# Side-chain swaps in a minibinder against NapD

## The strand surface of the target

The binder covered a surface formed mainly by β-strands of the periplasmic nitrate reductase chaperone NapD from Selenomonas, where hydrophobic side chains lay among charged and polar ones. All structures and outcomes described here were model predictions, and none was measured by experiment.

Target sequence: MAIASLILQLEPGKAEQVQASLSSFSQLNIEKTTPTGELILVAEESSLTKLQQLCFDLEKIPGILGVLPSYVTTADEDDTDDSQN

Starting binder, 80 residues: PSRSEARRLQRKGIDLAVEKGMSVRQMAAFGGILQLAVEEGLRTVEEIKAAVARNPQYFDPRDVALITDEDLRDMLAIIN

A model of the two together, with the target as the first chain:
Amino acid sequence: MAIASLILQLEPGKAEQVQASLSSFSQLNIEKTTPTGELILVAEESSLTKLQQLCFDLEKIPGILGVLPSYVTTADEDDTDDSQN
Amino acid sequence: PSRSEARRLQRKGIDLAVEKGMSVRQMAAFGGILQLAVEEGLRTVEEIKAAVARNPQYFDPRDVALITDEDLRDMLAIIN
Repeated sequence: MAIASLILQLEPGKAEQVQASLSSFSQLNIEKTTPTGELILVAEESSLTKLQQLCFDLEKIPGILGVLPSYVTTADEDDTDDSQN
Repeated sequence: PSRSEARRLQRKGIDLAVEKGMSVRQMAAFGGILQLAVEEGLRTVEEIKAAVARNPQYFDPRDVALITDEDLRDMLAIIN
């Protein structure tokens, strides 16, 4: 599993439109906005390859000027948490 | 790291970068450095700087130059 923070640079005035477009992506969660108007998302995909494709797909959305991955990690899925340690 | 620990680190790393007033590019670089520190088990500012220097293909030196020793110490506090 790949988990990343994504920094989305937006066209001025497009934040609501972009957020509506993002609602169709179940693997994304909008975490916060910055004081300068960027969106910070957390994305989870089954692999780094799929995460990279997600970033490319996001760049195609009207209103998004750029997608910058930040903290990208691979994480153990459920195999370590089945007992609630 | 576990999924829950990975999420904690992502959230705290983002919050710290925003709190420090980092630009978009600084935040991206800061997160990449956090990733490297976690992956290699780095525990000191000096170790982090050395690891960044060993990976010039992943780090734009202009972005890295804006990240201070204090920022890196605060990053290590998140990891610990």

On binder helix 1, Arg3 and Arg7 formed salt bridges with target Glu44, and Asp15 formed one with target Lys32. Binder Gln10 hydrogen-bonded to the target backbone, and Ile14 rested against target Ser5, Lys32 and Ile40. Helix 2 laid Val24, Met27 and Ala28 over the region around target Ile7 and Leu68, while binder Leu9, Leu34 and Gln35 gathered around target Tyr71.

Every swap was made in the binder. Each mutant was built on the baseline, meaning the best design up to that point, and compared with it.

## Helix 1 and the periphery

K12R replaced a helix 1 lysine that had no lasting contact with the target. With it installed, the binder was predicted to be equivalent, and the baseline was kept. Arginine also stayed clear of the target, although binder Val24 lost its contact with target Leu68. Exchanging one positive side chain for another outside the interface probably changed little.

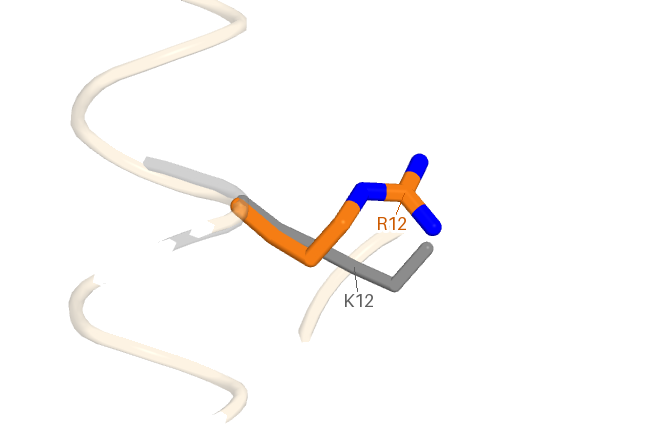
Close-up of K12R, with the old side chain gray and the new one orange; target residues, blue in these views, are too distant to appear. The close-ups each come from a single predicted structure, whose polar contacts are dashed; only those that persist from model to model count as bonds in the text.

G41N altered a loop glycine that likewise lay off the target. Predicted binding stayed flat, and the swap was dropped. The asparagine found no partner, and a new contact between binder Met27 and target Thr34 brought no evident benefit.

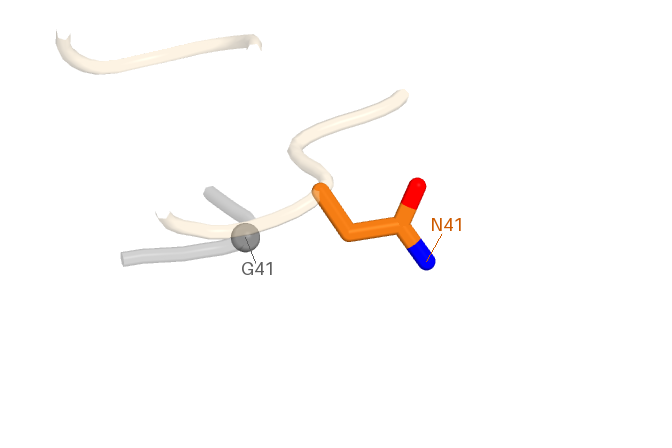
Close-up of G41N, with no target residue near enough to be drawn.

The next mutant combined Q10N, V52I and P56S. Gln10 had touched target Ile3, Ala4 and Tyr71, hydrogen-bonding to the backbones of Ile3 and Tyr71; Val52 in helix 3 and Pro56 in a loop had no target partners. In silico the combination looked like a wash and was not retained. The shorter Asn10 still touched Ala4 and Tyr71 but bonded to the backbone and side chain of target Ser5, so one set of hydrogen bonds may have compensated for the other.

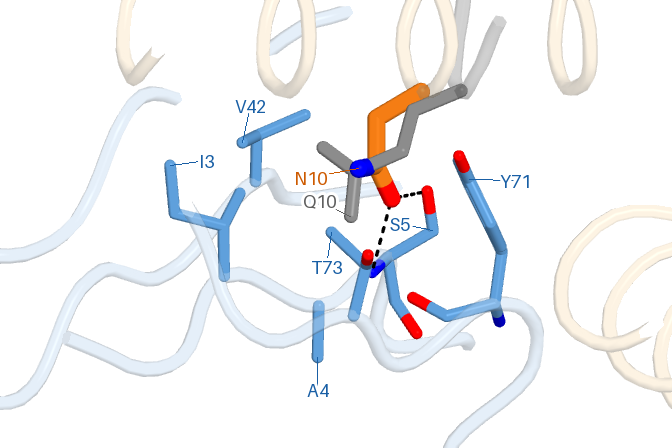
Close-up of Q10N with target Ile3, Ala4, Ser5, Val42, Tyr71 and Thr73.

Q10H, K12R and Q26G were made together, changing the same hydrogen-bonding glutamine and two noncontacting residues, in helices 1 and 2. In the model they seemed to help binding, and this mutant became the baseline. His10 lay against target Ile3, Ala4 and Tyr71 and hydrogen-bonded to Thr73 and to both the backbone and side chain of Ser5. Binder Pro1 and Ala6 also reached Thr73, while Val24 lost target Gln9 and Leu68. A compact ring with two polar nitrogens plausibly suited this mix of hydroxyls and nonpolar groups. K12R had been neutral alone, but Q10H was not separated from Q26G.

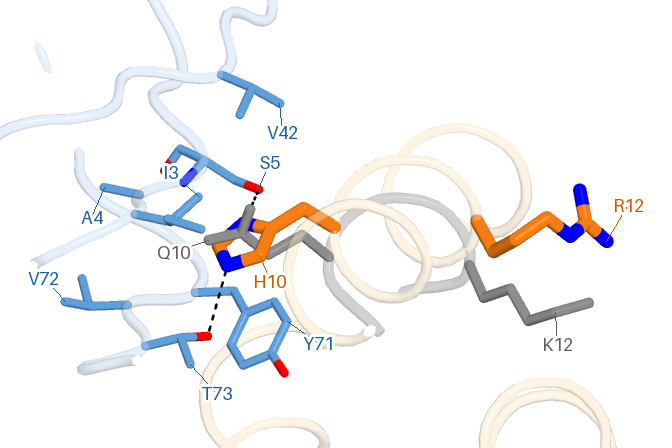
Close-up of Q10H and K12R with target Ile3, Ala4, Ser5, Val42, Tyr71, Val72 and Thr73.

A17I and E19K in helix 1 were joined by R62E in helix 4, all at positions without a persistent target contact. The resulting binder was predicted to be superior, and all three swaps were carried forward. Ile17 reached target Ile40, which binder Met27 ceased to touch, while Lys19 and Glu62 remained unpaired with the target. The larger hydrophobic side chain may have covered Ile40 better, though the charge reversals could also have contributed.

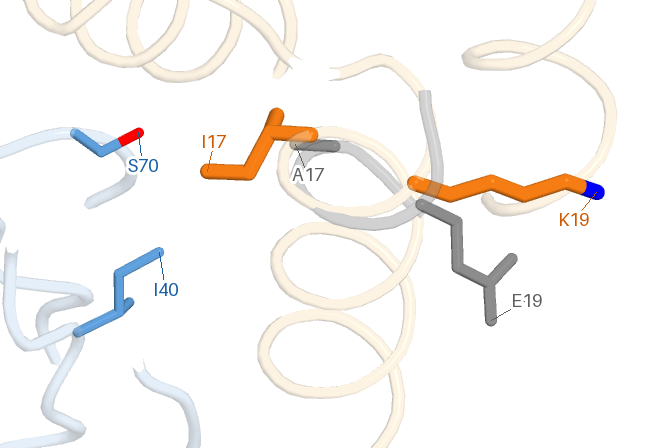
Close-up of A17I and E19K with target Ile40 and Ser70.

## The charged edge and the Tyr71 patch

R3Q, V18I and L34M changed residues that touched, respectively, target Met1 and Glu77, target Lys32, and target Tyr71. Computed binding stayed level, so the baseline stood. Gln3 kept only Met1, Ile18 added Ile40, and Met34 remained against Tyr71. Binder Pro1 lost a backbone hydrogen bond to target Asp76. The swaps were either individually mild or offset one another.

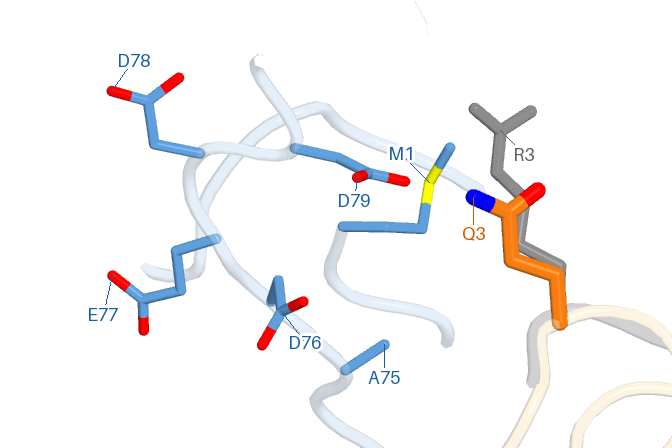
Close-up of R3Q with target Met1, Ala75, Asp76, Glu77, Asp78 and Asp79.

R7H, V18N and L34V involved the arginine that formed a salt bridge with target Glu44, along with the residues against target Lys32 and Tyr71. The model showed a large downgrade, and the mutant was discarded. His7 touched target Ile3 and made only a hydrogen bond to Glu44, whose salt bridge passed to binder Arg3. Asn18 and Val34 kept their partners, but binder Gln35 lost target Val72. A weaker charge pairing at position 7, a polar residue at 18 and a shorter one at 34 could each have carried a cost.

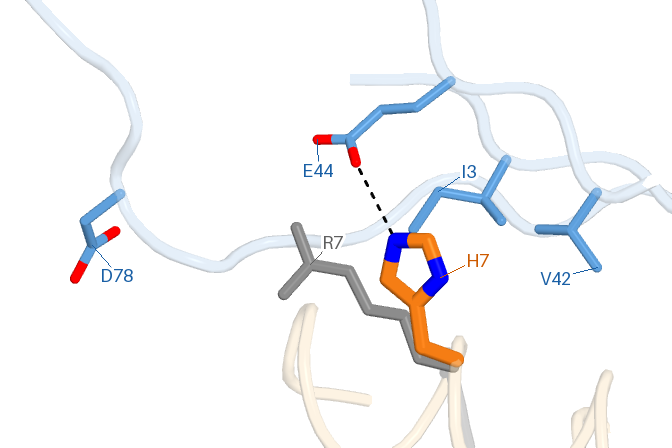
Close-up of R7H with target Ile3, Val42, Glu44 and Asp78.

R3V, L9W and R11A all fell in helix 1, where Arg3 met target Met1 and Glu77, Leu9 leaned on Tyr71, and Arg11 grazed Glu31. Together they seemed to hurt predicted binding and were set aside. Val3 touched Met1 and Ala75, Trp9 only brushed Tyr71, and Ala11 no longer reached the target. Binder Arg7 also lost its close packing with Glu44. The bulky indole may have fitted poorly, and removing two arginines near acidic target residues may have added to the loss.

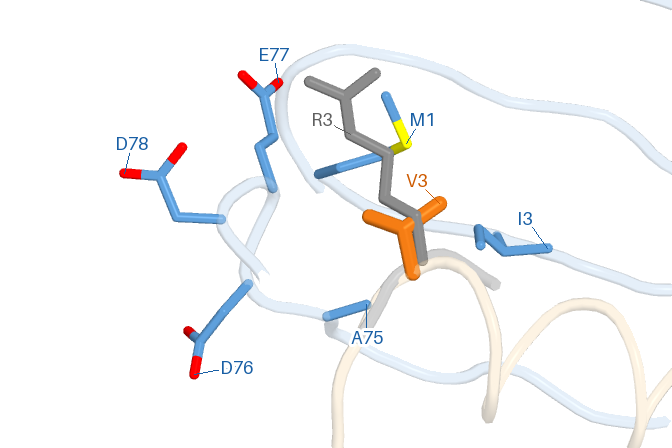
Close-up of R3V with target Met1, Ile3, Ala75, Asp76, Glu77 and Asp78.

L34F alone changed the helix 2 leucine beside target Tyr71. The mutant was predicted to be an inferior binder and was not kept. Phe34 still touched Tyr71, and binder His10 gained packing against target Ser5, so the contacts did not explain the decline. A rigid ring may have fitted less comfortably than leucine or the flexible methionine tolerated earlier.

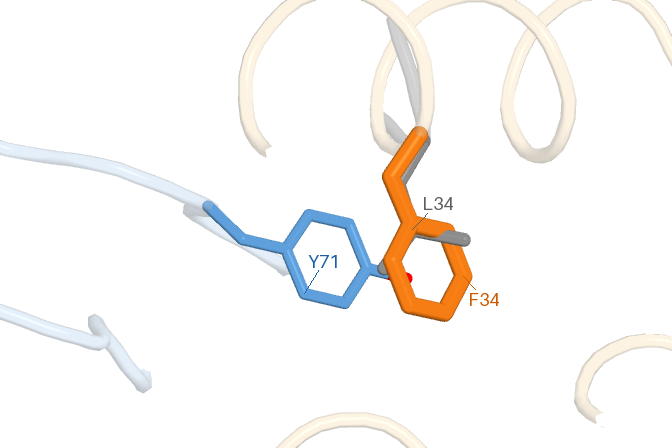
Close-up of L34F with target Tyr71.

## The outer scaffold and the two contact helices

P56S was next applied by itself to the loop proline that lay away from the target. Predicted binding went up, and the mutant became the baseline. Ser56 made no target contact, and the backbone hydrogen bond between binder Pro1 and target Asp76 disappeared, so the contacts offered no explanation. Any effect of the more flexible loop residue was presumably indirect and dependent on context, since the earlier triple mutant containing it had shown no gain.

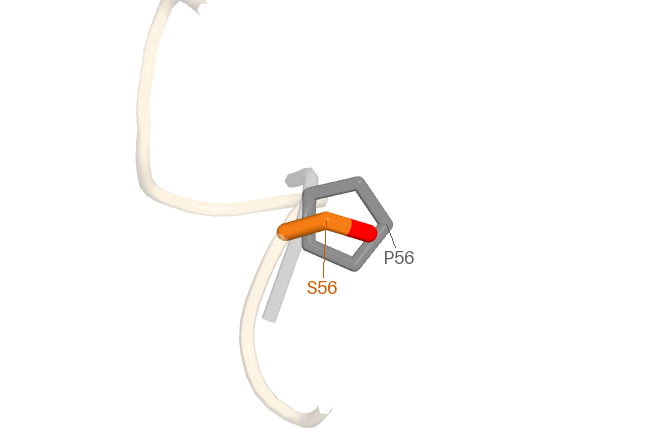
Close-up of P56S, with no target residue close enough to be shown.

V52I, also from that triple mutant, enlarged a helix 3 residue with no target partner. The calculation showed no appreciable difference, and the baseline was unchanged. Ile52 stayed out of the interface, where an extra methylene group apparently mattered little.

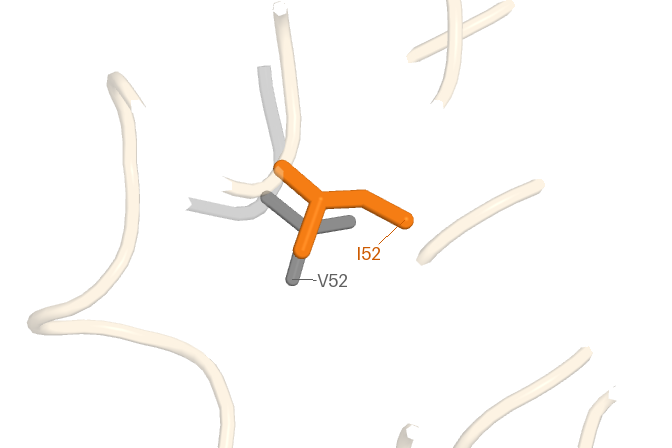
Close-up of V52I, with no target residue within drawing range.

L9F, H10N, V24L and G32A changed both contact helices. Leu9 had touched target Tyr71, His10 had bonded to Ser5 and Thr73, Val24 had met Ile7, Gln9 and Glu38, and Gly32 had shared a backbone hydrogen bond with Ser70. The set seemed to hurt modelled binding severely and was rejected. The binder could not be placed reliably, leaving no new contacts to interpret. Asparagine had been tolerated at position 10 in an earlier background, so crowding from the three enlarged residues was plausible, but no single swap could be blamed.

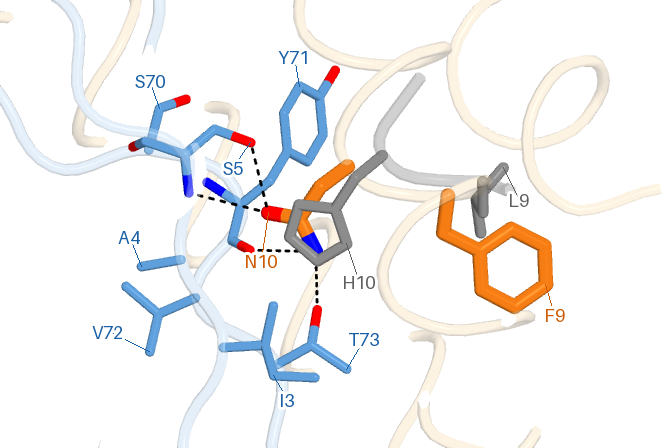
Close-up of H10N and L9F with target Ile3, Ala4, Ser5, Ser70, Tyr71, Val72 and Thr73.

P1E, A6L and A28S replaced the terminal proline that skimmed target Thr73 and Ala75, a helix 1 alanine against Thr73, and a helix 2 alanine against Leu68. With these installed, the binder was predicted to be far inferior, and the baseline stood. Glu1 grazed Ala75, and Leu6 touched Ile3 and Thr73. Ser28 lost Leu68 and only brushed Ile7, Pro69 and Ser70, while binder Val24 lost Ile7. A hydroxyl may have disturbed this hydrophobic patch, although added bulk at position 6 or a negative charge near the target's acidic tail could also have been responsible.

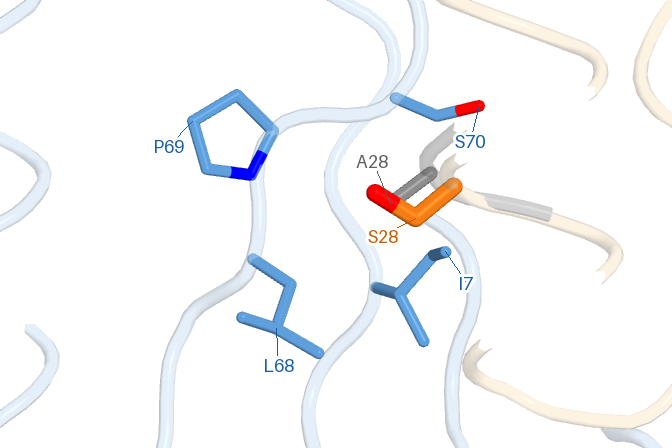
Close-up of A28S with target Ile7, Leu68, Pro69 and Ser70.

M27E changed the helix 2 methionine that lay against target Ile7 and Thr34 and made a backbone hydrogen bond to Ser70. Predicted binding fell sharply, and the swap was discarded. The model gave no dependable arrangement of the complex. This single swap implicated position 27 directly, probably because burying a carboxylate beside Ile7 would cost it its water without supplying a countercharge.

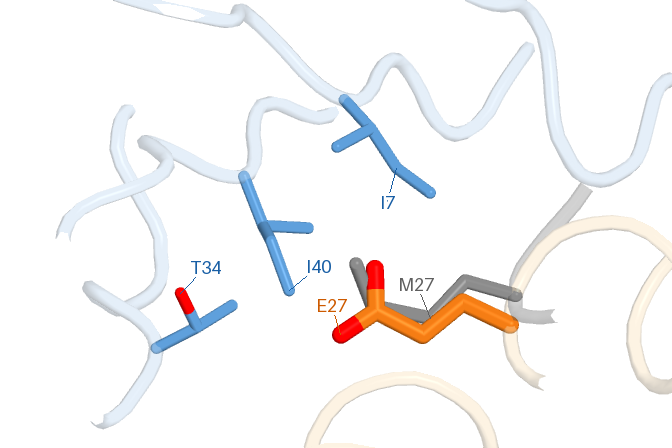
Close-up of M27E with target Ile7, Thr34 and Ile40.

K49R and V52I in helix 3 were combined with the loop swaps Q57E and D60S; none of the original residues engaged the target. In silico the mutant looked like an upgrade and became the baseline. The new side chains also stayed off the target, though binder His10 gained a contact with target Val72. V52I had been neutral alone, suggesting an indirect effect of the other swaps or of the combination.

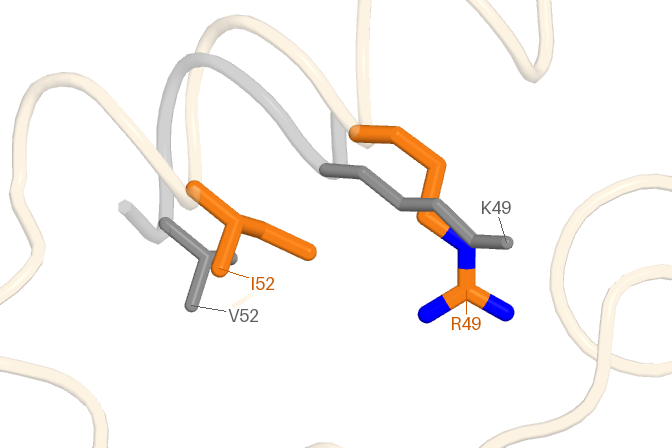
Close-up of K49R and V52I, with no target residue near enough to appear.

H10Y replaced the histidine that now touched target Ile3, Ala4, Tyr71 and Val72 and hydrogen-bonded to Ser5 and Thr73. It seemed to damage predicted binding greatly and was not adopted. No trustworthy binding mode emerged. Because glutamine, asparagine and histidine had all been accommodated here, tyrosine was probably too large for the site and unable to reproduce their hydrogen bonds.

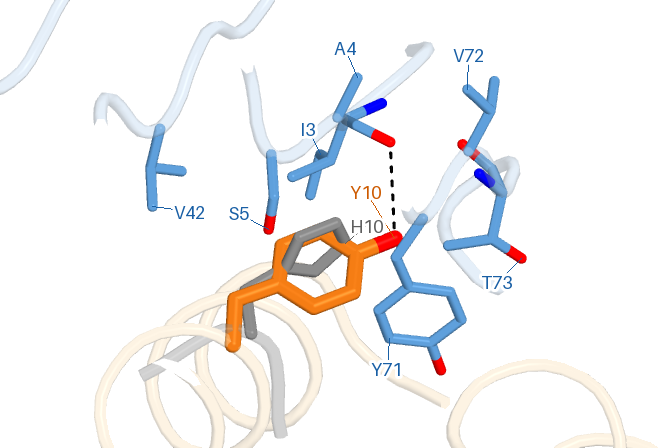
Close-up of H10Y with target Ile3, Ala4, Ser5, Val42, Tyr71, Val72 and Thr73.

A28V, L34M and R43V changed the residues against target Leu68 and Tyr71 and a loop arginine with no target contact. The mutant was predicted to be inferior, and the baseline was retained. Val28 and Met34 kept those partners, and Val43 had none. Binder His10 lost target Val72 but gained a hydrogen bond to the Ile3 backbone, and binder Gly32 bonded to the Ser70 backbone. As L34M had appeared in a neutral mutant, suspicion fell more on the β-branched valine crowding position 28, or on R43V.

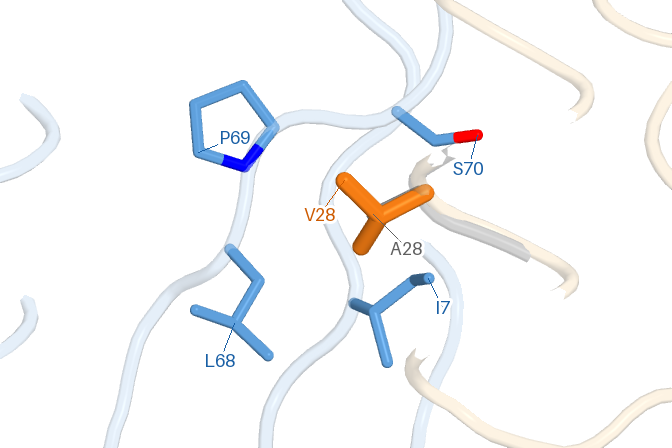
Close-up of A28V with target Ile7, Leu68, Pro69 and Ser70.

## The interface as a whole

The best design carried Q10H, K12R, A17I, E19K, Q26G, K49R, V52I, P56S, Q57E, D60S and R62E. It was predicted to bind far better than the starting binder, with a confidently modelled interface.

Final binder: PSRSEARRLHRRGIDLIVKKGMSVRGMAAFGGILQLAVEEGLRTVEEIRAAIARNSEYFSPEDVALITDEDLRDMLAIIN

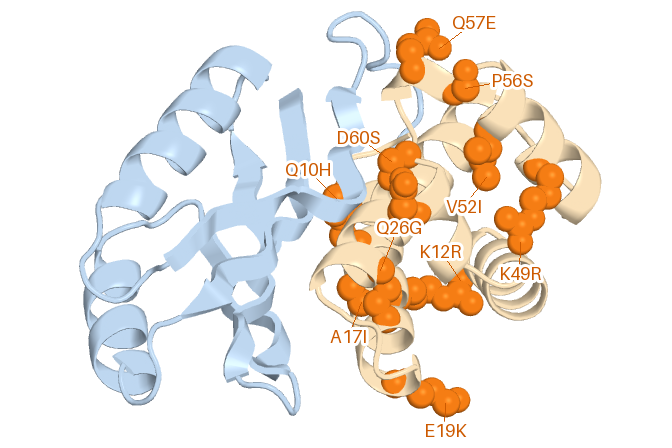
The whole final complex, with the target pale blue, the binder pale orange and side chains that differ from the start shown as orange spheres.

The predictions favored a compact hydrogen-bonding residue at binder position 10, with histidine in the best design bridging target Ser5 and Thr73, and a hydrophobic methionine at 27 against target Ile7. Tyrosine at 10 and glutamate at 27 were the clearest things to avoid, each causing a large predicted loss alone. Beside target Tyr71, leucine was favored over phenylalanine at 34.

Less directly, the combined mutants supported keeping Leu9 against target Tyr71, Arg7 paired with Glu44, a nonpolar residue at 18, and small residues at 6, 24, 28 and 32. Binder Ile14, Asp15 and Gln35 also carried the interface but were never varied. Ile17 arrived in a favorable mutant, yet its contact with Ile40 was not among those of the final model, and other predicted gains came from positions outside the interface. Overall, the predictions favored modestly sized hydrophobic side chains over the strands and complementary charges at their edge, without added aromatic bulk or buried acids.